# Designing a minibinder against a DUF3805 domain-containing protein

The target is a DUF3805 domain-containing protein from Eubacteriales.

Target sequence: MQQNHNGYLNYELPESWCAEENEDQLVLYNPNGEGAMVLSFFNVLSNEMSLEEQIIVMAKKFLDKNAIKLKGSLILVNTEEGKTVLYGEGTTCDAWFMKLWLVAKKRKIVFATYESEQKTDEIKICDSIVNSFCFVYGNF

Starting binder: MRRRASGEERRERLRRLARRSPIARRALREAEADDGGDADEDSEARYFVIWLYFLFLFRDSRSFSRIYRRIRRRASRFLARLGVEPV

Co-folded model of the target and the binder:
Amino acid sequence: MQQNHNGYLNYELPESWCAEENEDQLVLYNPNGEGAMVLSFFNVLSNEMSLEEQIIVMAKKFLDKNAIKLKGSLILVNTEEGKTVLYGEGTTCDAWFMKLWLVAKKRKIVFATYESEQKTDEIKICDSIVNSFCFVYGNF
Amino acid sequence: MRRRASGEERRERLRRLARRSPIARRALREAEADDGGDADEDSEARYFVIWLYFLFLFRDSRSFSRIYRRIRRRASRFLARLGVEPV
């Protein structure tokens, strides 16, 4: 089911999942599921740093300050739709599963995280949701 | 049988997840322990990380809005050095 968040982002959400806006964040979850996604939204101001550099710094600070041990490395891809996507997964120091995605195009960034006690097939649904992200007024 | 949970039931399930998450619990403790004193650059990155995580799910405190706004303001200083602002 297609959803729109504040005229900022369009995304596809399965019918079994819920979306709740709390303050400046959007939380996506299945009430009968294992974990939750938290989406945070940012605008890019003019800066000397490139979009790729900005999202890499944001991701590395999140990983470092939460002591998340990556499985492998952060992966950066540019899609044919013009999005820059940085993602990685790992474990917290308490052995919980964590995955992050930063999806950016032009002057918009979405920082998505998912956490659950252990990795399950629910992450495939999370990947599908993130893959469906489409910025409003940023699709060029 | 498919079930549609009420909004309150859904929120309670989400709160149970947040209460079990060690990272979310540490973030809440750090946010509550912050006394509004000066922060160095490394601490500002910490506030960004606290703000990104489940903090709003612990809205049981009467002072939560004040703590949340302080954390968001400090996180914004870190983001500004990157040329980024929260929406």
């Amino acid at each position: 089911m297609q959803q729109n968040h504040n005229g900022y982002l369009n995304y596809e959400l399965p019918e079994s999942w819920c979306a709740e806006e709390n303050e400046d964040q959007l939380v996506l979850y299945n009430p009968n599921g294992e974990g939750a996604m938290v989406l945070s939204f940012f605008n890019v101001l003019s800066n000397e740093m490139s979009l790729e550099e900005q999202i890499i710094v944001m991701a590395k600070k999140f990983l470092d300050k939460n002591a998340i041990k990556l499985k492998g490395s952060l992966i950066l891809v540019n899609t044919e739709e013009g999005k820059t996507v940085l993602y990685g997964e790992g474990t917290t120091c308490d052995a919980w599963f964590m995955k992050l995605w930063l999806v950016a195009k032009k002057r918009k960034i979405v920082f998505a995280t998912y956490e659950s006690e252990q990795k399950t097939d629910e992450i495939k649904i999370c990947d599908s949701i993130v893959n469906s992200f489409c910025f409003v007024y940023g699709n060029f | 049988m498919r079930r549609r949970a009420s909004g309150e039931e859904r929120r309670e399930r989400l709160r149970r997840l947040a209460r079990r998450s060690p990272i979310a619990r540490r973030a809440l403790r750090e946010a509550e322990a912050d006394d509004g004193g000066d922060a160095d650059e490394d601490s500002e990155a910490r506030y960004f990380v606290i703000w990104l995580y489940f903090l709003f799910l612990f809205r049981d405190s009467r002072s939560f809005s004040r703590i949340y706004r302080r954390i968001r303001r400090r996180a914004s200083r870190f983001l500004a050095r990157l040329g980024v602002e929260p929406v």

All structures and outcomes here are a model's predictions, plausible but not verified by measurement.

## Candidate 1

How does the starting binder fare with glutamine in place of Arg11, leucine in place of Arg46, phenylalanine in place of Tyr53 and leucine in place of Val87?

Result: The set is predicted to impair binding severely. Originally, Tyr53 lies against the target's Phe62 and Met98, and Val87 pairs backbones with the target's Phe41. The candidate cannot be placed reliably, so contacts cannot identify the cause.

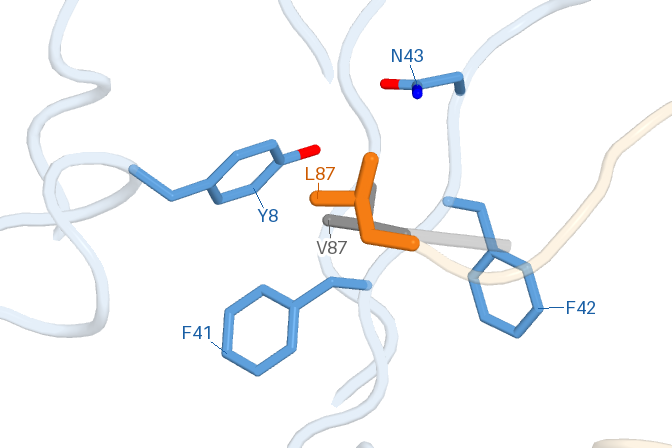
Leucine (orange) in place of Val87 (gray), with target residues Tyr8, Phe41, Phe42 and Asn43 (blue). These views use one predicted model apiece and draw its polar contacts as dashes; the text counts only contacts that most of the models share.

## Candidate 2

What does tyrosine in place of the binder's Trp51 do?

Result: It is predicted to improve binding and joins the running best. Both aromatic residues, in helix 3, rest on the target's Phe42 and make a backbone hydrogen bond to its Gln25. These unchanged contacts leave the gain unexplained.

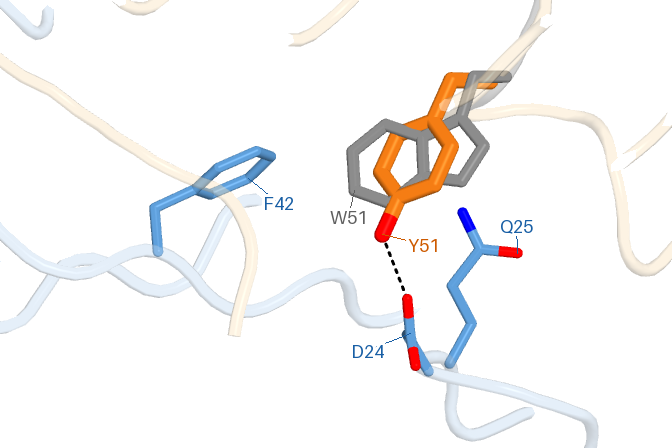
Tyrosine in place of Trp51, beside target Asp24, Gln25 and Phe42.

## Candidate 3

How does leucine in place of Ile23, in the binder's helix 2, compare?

Result: No real change in affinity is expected, and the running best stands. The two similarly hydrophobic isomers both touch the target's Asn66 and Thr92.

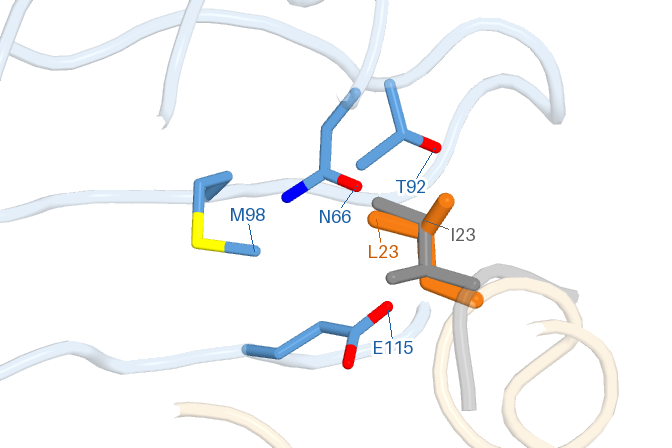
Leucine in place of Ile23, near target Asn66 and Thr92.

## Candidate 4

What follows from lysine in place of Phe58, in a binder loop?

Result: The calculation is essentially indifferent, so the replacement is dropped. Lysine settles against the target's Asn22, which phenylalanine only grazes, but closer contact brings no evident benefit.

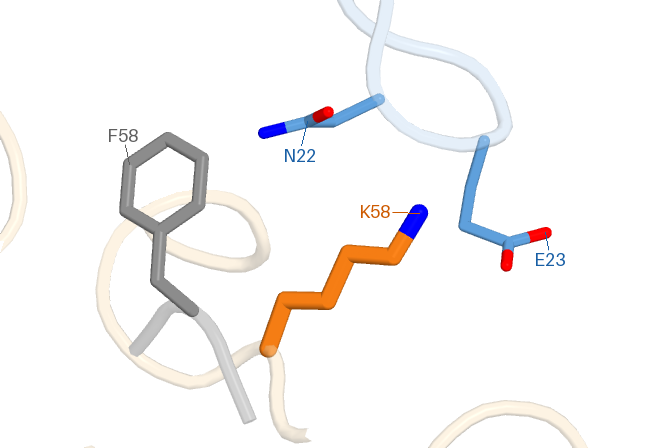
Lysine in place of Phe58, beside target Asn22 and Glu23.

## Candidate 5

What if the binder has glutamate in place of Arg16, leucine in place of Ile23, aspartate in place of Ala39 and proline in place of Leu55?

Result: Together they are expected to enhance affinity, and all four carry forward. In helix 3, Leu55 touches the target's Val27. Proline keeps that contact, adds the target's Asn22, Gln25 and Val38, and makes a backbone hydrogen bond to Asn22. Elsewhere, binder Arg10 gains a backbone hydrogen bond to target Tyr29, while binder Arg26 loses its salt bridge to target Asp94.

Positions 16 and 39 make no lasting target contact, and Leu23 alone appears neutral. A snug fit of proline's compact ring is therefore a plausible explanation, though it is not tested alone.

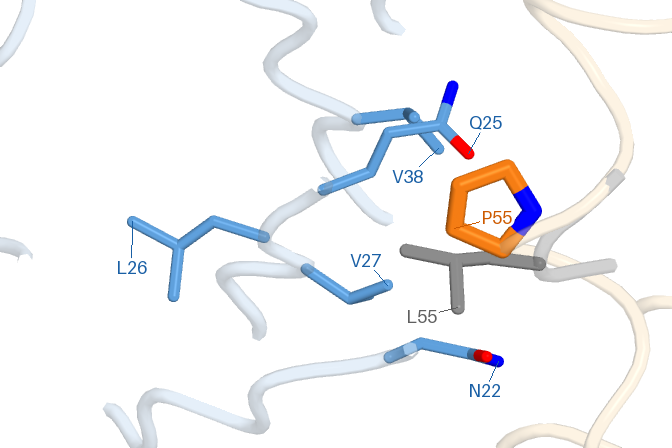
Proline in place of Leu55, among target Asn22, Gln25, Val27 and Val38.

## Candidate 6

What is the effect of alanine in place of Phe64, in the binder's helix 4?

Result: Predicted binding stays about level, and phenylalanine remains. Neither residue consistently reaches the target. New contacts elsewhere, including a salt bridge from binder Arg59 to target Glu20, bring no net advantage.

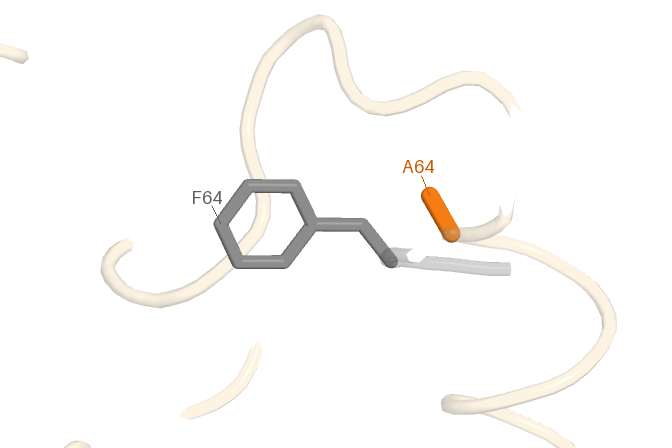
Alanine in place of Phe64, with no target residue near enough to draw.

## Candidate 7

How does the binder respond to tyrosine in place of Arg13, asparagine in place of Asp42, arginine in place of Glu85 and phenylalanine in place of Val87?

Result: The calculation strongly disfavors this candidate. In the running best, Arg13 touches target Pro31, Asp42 forms a salt bridge with target Lys65, and Glu85 and Val87 pair with a target strand. Neutralizing Asp42 may contribute, but no dependable complex emerges to show it.

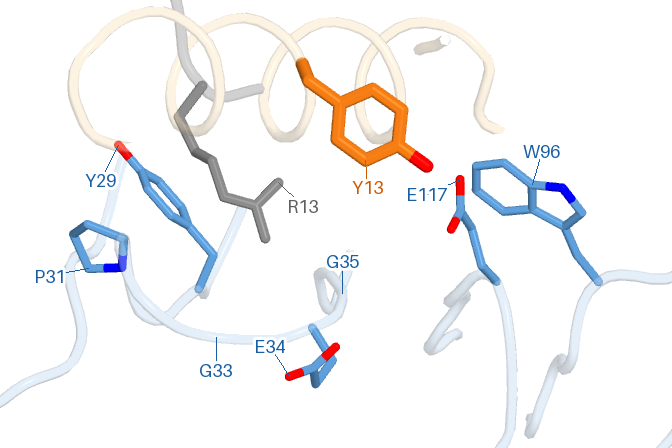
Tyrosine in place of Arg13, near target Tyr29, Pro31 and Gly33.

## Candidate 8

What comes of a binder with serine in place of Ala18, arginine in place of Pro22, leucine in place of Tyr51 and phenylalanine in place of Tyr68?

Result: These replacements are expected to hurt. Arg22 loses proline's contact with target Trp96, and Leu51 no longer rests against target Gln25 and Phe42. Lacking a hydroxyl, Phe68 gives up the hydrogen bond to target Asp24. Position 18 stays off the interface, but any of the three losses could matter.

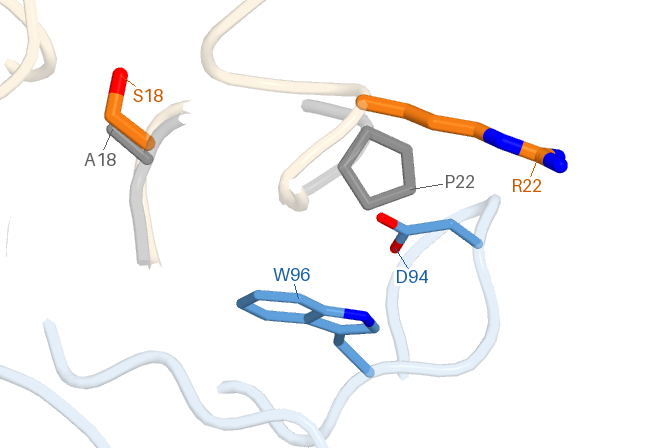
Arginine in place of Pro22 and serine in place of Ala18, with target Asp94 and Trp96.

## Candidate 9

What happens to the binder with asparagine in place of Asp42, proline in place of Arg72, lysine in place of Pro86 and glutamate in place of Val87?

Result: The combination is expected to reduce affinity sharply. It removes the charges that pair with the target's Lys65 and Asp24, and puts charged residues where Pro86 and Val87 cover the target's Phe42. Proline may also disrupt helix 4. These remain inferences, because the binder's placement is uncertain.

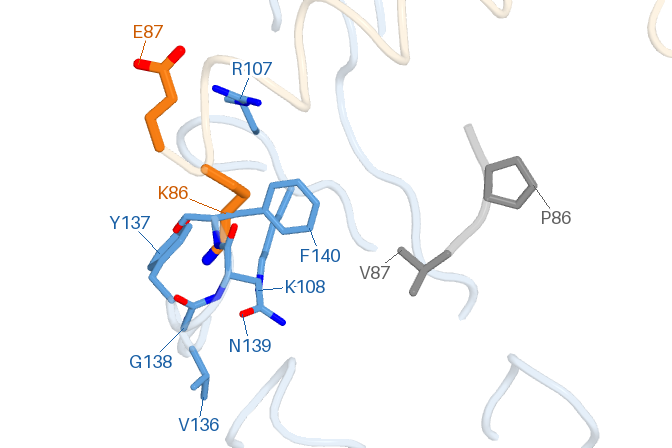
Glutamate in place of Val87 and lysine in place of Pro86, overlaid on the earlier pose, with target Arg107, Lys108 and Tyr137.

## Candidate 10

How does a binder do with glutamate in place of Asp42, valine in place of Phe48, methionine in place of Tyr53 and serine in place of Val87?

Result: This set is predicted to impair binding. Phe48, in helix 3, fits against the target's Phe42, Met58 and Phe111, a hydrophobic patch that the smaller valine fails to reach. Met53 keeps contact with target Phe62 but loses the hydrogen bond to target Glu115. Glu42 and Ser87 preserve their predecessors' contacts, making positions 48 and 53 the likelier causes.

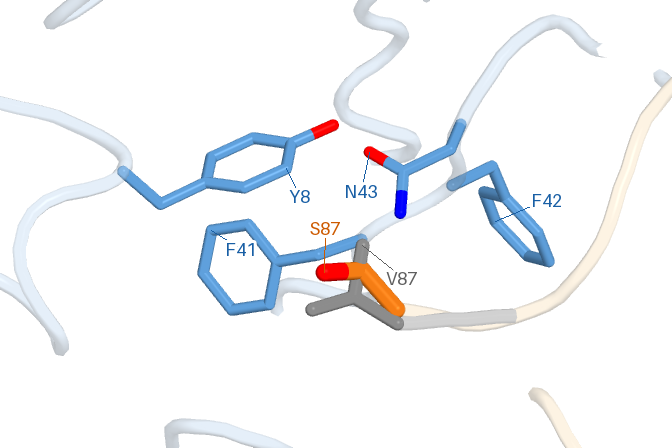
Serine in place of Val87, beside target Tyr8, Phe41 and Phe42.

## Candidate 11

What if the binder carries phenylalanine in place of Leu14, tryptophan in place of Tyr53, asparagine in place of Arg72 and tyrosine in place of Glu85?

Result: It is heavily disfavored by the calculation. Phe14 and Trp53 reach more of the target, and Tyr85 keeps the strand pairing. However, the hydrogen bond from position 53 to target Glu115 and the salt bridge from position 72 to target Asp24 disappear. Added bulk may compensate poorly, though with salt bridges forming elsewhere, the contacts do not fully explain the drop.

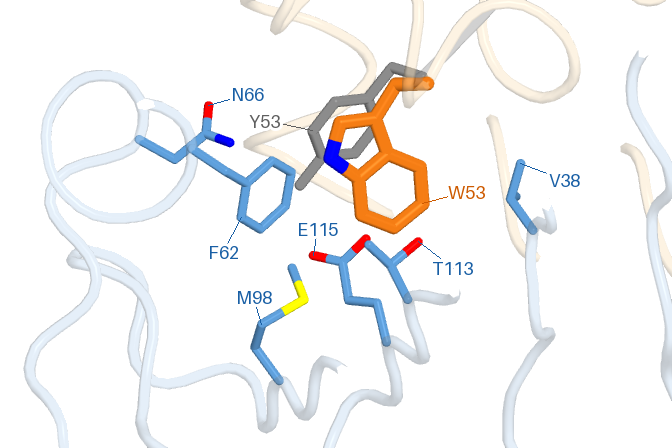
Tryptophan in place of Tyr53, among target Phe62, Met98 and Glu115.

## Candidate 12

How is the binder affected by arginine in place of Pro22, tyrosine in place of Leu52, glutamate in place of Arg72 and lysine in place of Glu85?

Result: The group is expected to hurt greatly, and it yields no trustworthy bound structure. Tyrosine might crowd the target's Phe62 and Phe111, where Leu52 fits. Glutamate could also repel the target's Asp24, which Arg72 attracts.

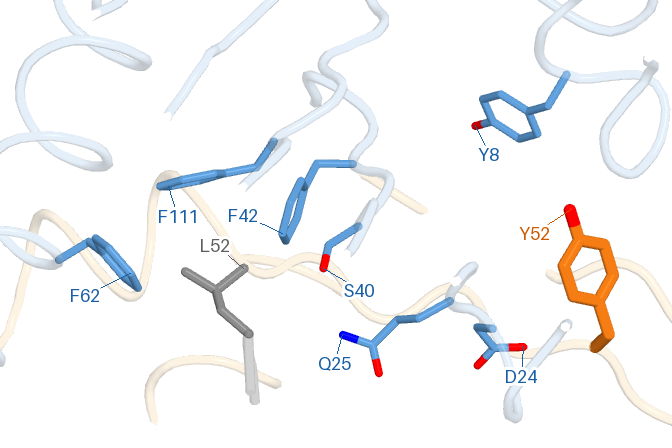
Tyrosine in place of Leu52, overlaid on the earlier pose, with target Phe42, Phe62 and Phe111.

## Candidate 13

What does arginine in place of the binder's Leu23 change?

Result: It is expected to reduce affinity. Arginine keeps the contacts with target Asn66 and Thr92 and even adds a hydrogen bond to Asn66, so lost contacts are not the explanation. Since isoleucine and leucine fare alike, the cost may lie in partly burying a long, charged side chain.

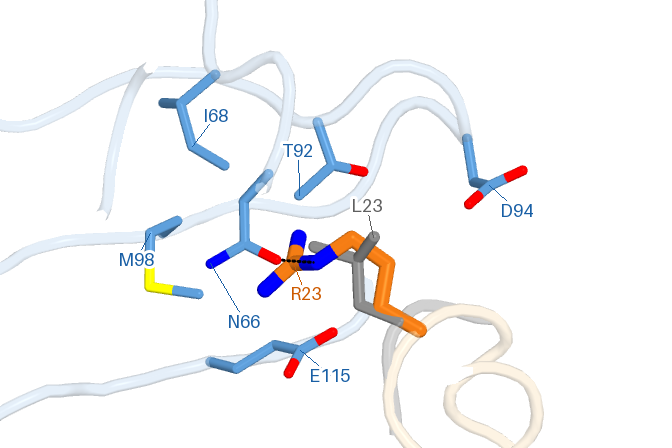
Arginine in place of Leu23, near target Asn66, Ile68 and Thr92.

## Candidate 14

How does methionine in place of Phe56, in the binder's helix 3, fare?

Result: It is neither favored nor disfavored by the calculation, and is not kept. Both side chains cover the target's Ala36 and Val38, suggesting that this nonpolar spot does not require a ring.

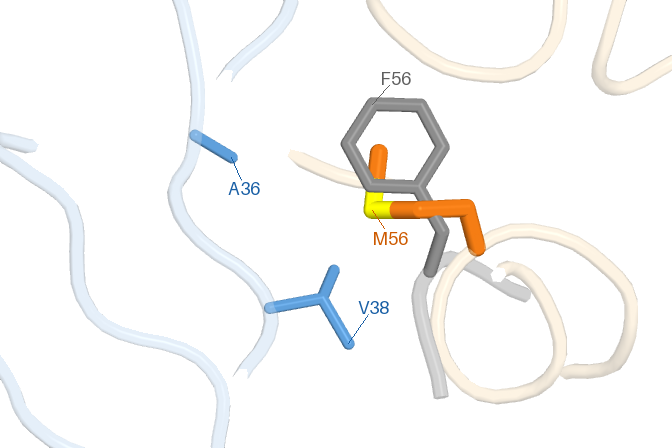
Methionine in place of Phe56, beside target Ala36 and Val38.

## Candidate 15

What about a binder with phenylalanine in place of Leu17, alanine in place of Ser21, lysine in place of Arg46 and isoleucine in place of Leu82?

Result: Predicted affinity hardly moves, so the running best stays. Phe17 trades the target's Trp96 for its Glu115, Ile82 adds target Met58, and position 46 still only brushes target Lys65. Binder positions 21 and 53 lose hydrogen bonds to Glu115, while binder Leu23 gains one through its backbone. Gains and losses may cancel.

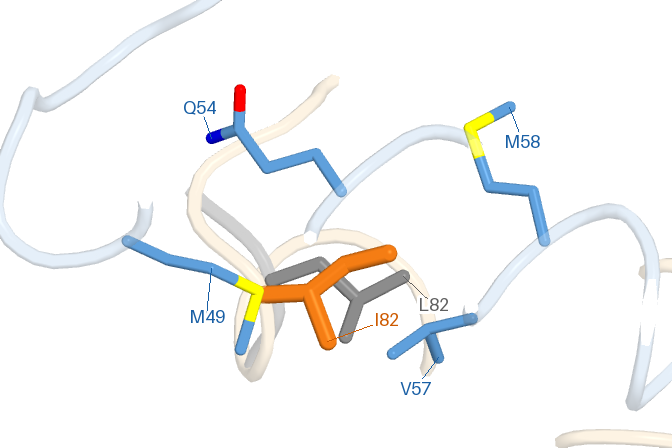
Isoleucine in place of Leu82, among target Met49, Gln54, Val57 and Met58.

## Candidate 16

What happens when the binder has glutamate in place of Arg10, phenylalanine in place of Arg11, aspartate in place of Tyr51 and leucine in place of Val87?

Result: The calculation disfavors the set. Glu10 cannot keep arginine's salt bridge to target Glu20, although Phe11 now leans on that residue. Asp51 and Leu87 both lose contact with target Phe42. Charge mismatch and poorer hydrophobic cover may share the blame.

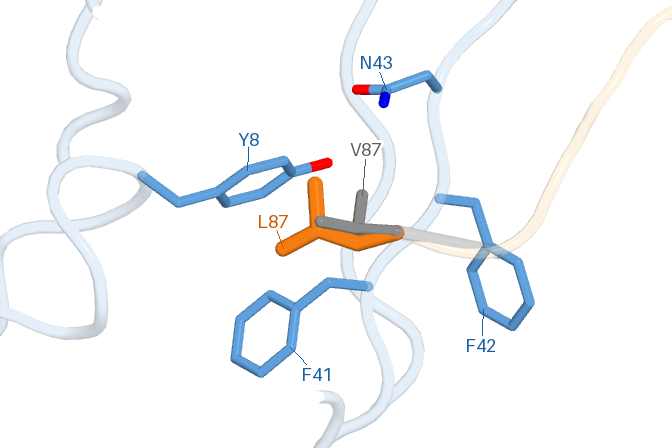
Leucine in place of Val87, near target Tyr8, Phe41 and Phe42.

## What the target wants

The overall best is candidate 5, predicted to bind far better than the start. It carries Glu16, Leu23, Asp39, Tyr51 and Pro55.

Final binder: MRRRASGEERRERLRELARRSPLARRALREAEADDGGDDDEDSEARYFVIYLYFPFLFRDSRSFSRIYRRIRRRASRFLARLGVEPV

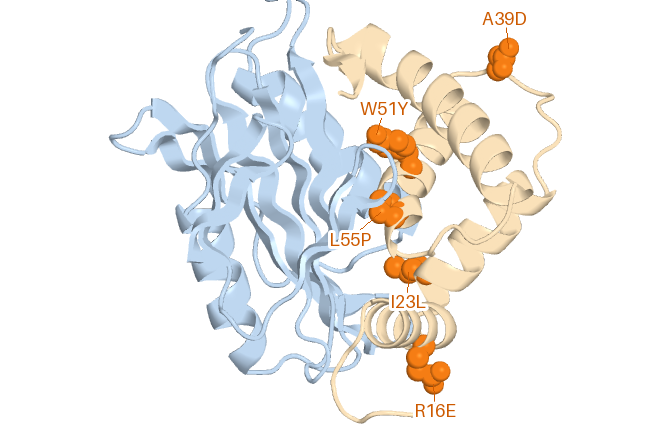
The final complex, with the target pale blue, the binder pale orange and side chains that differ from the start as orange spheres.

The predictions favor a hydrophobic face on binder helix 3, with Phe48, Tyr51, Leu52 and Tyr53 covering the target's Phe42, Met58, Phe62 and Phe111. Tyrosine over tryptophan at position 51 is the only gain isolated by a single replacement. Compact Pro55 belongs to a favored group, and position 56 accepts phenylalanine or methionine. The binder's terminal strand pairs backbones with target Phe41 and Asn43, while its nonpolar Val84, Pro86 and Val87 cover target Phe42.

Around this core, the favored design matches charges: binder Arg10, Arg20, Asp42 and Arg72 meet target Glu20, Glu117, Lys65 and Asp24, respectively. Binder Tyr53 and Tyr68 add hydrogen bonds to acidic target residues.

The predictions favor leucine or isoleucine over arginine at position 23. Less certainly, because these replacements come in groups, they argue against shrinking the aromatics at 48 and 51, removing or reversing the paired charges, and putting charged residues at 86 and 87.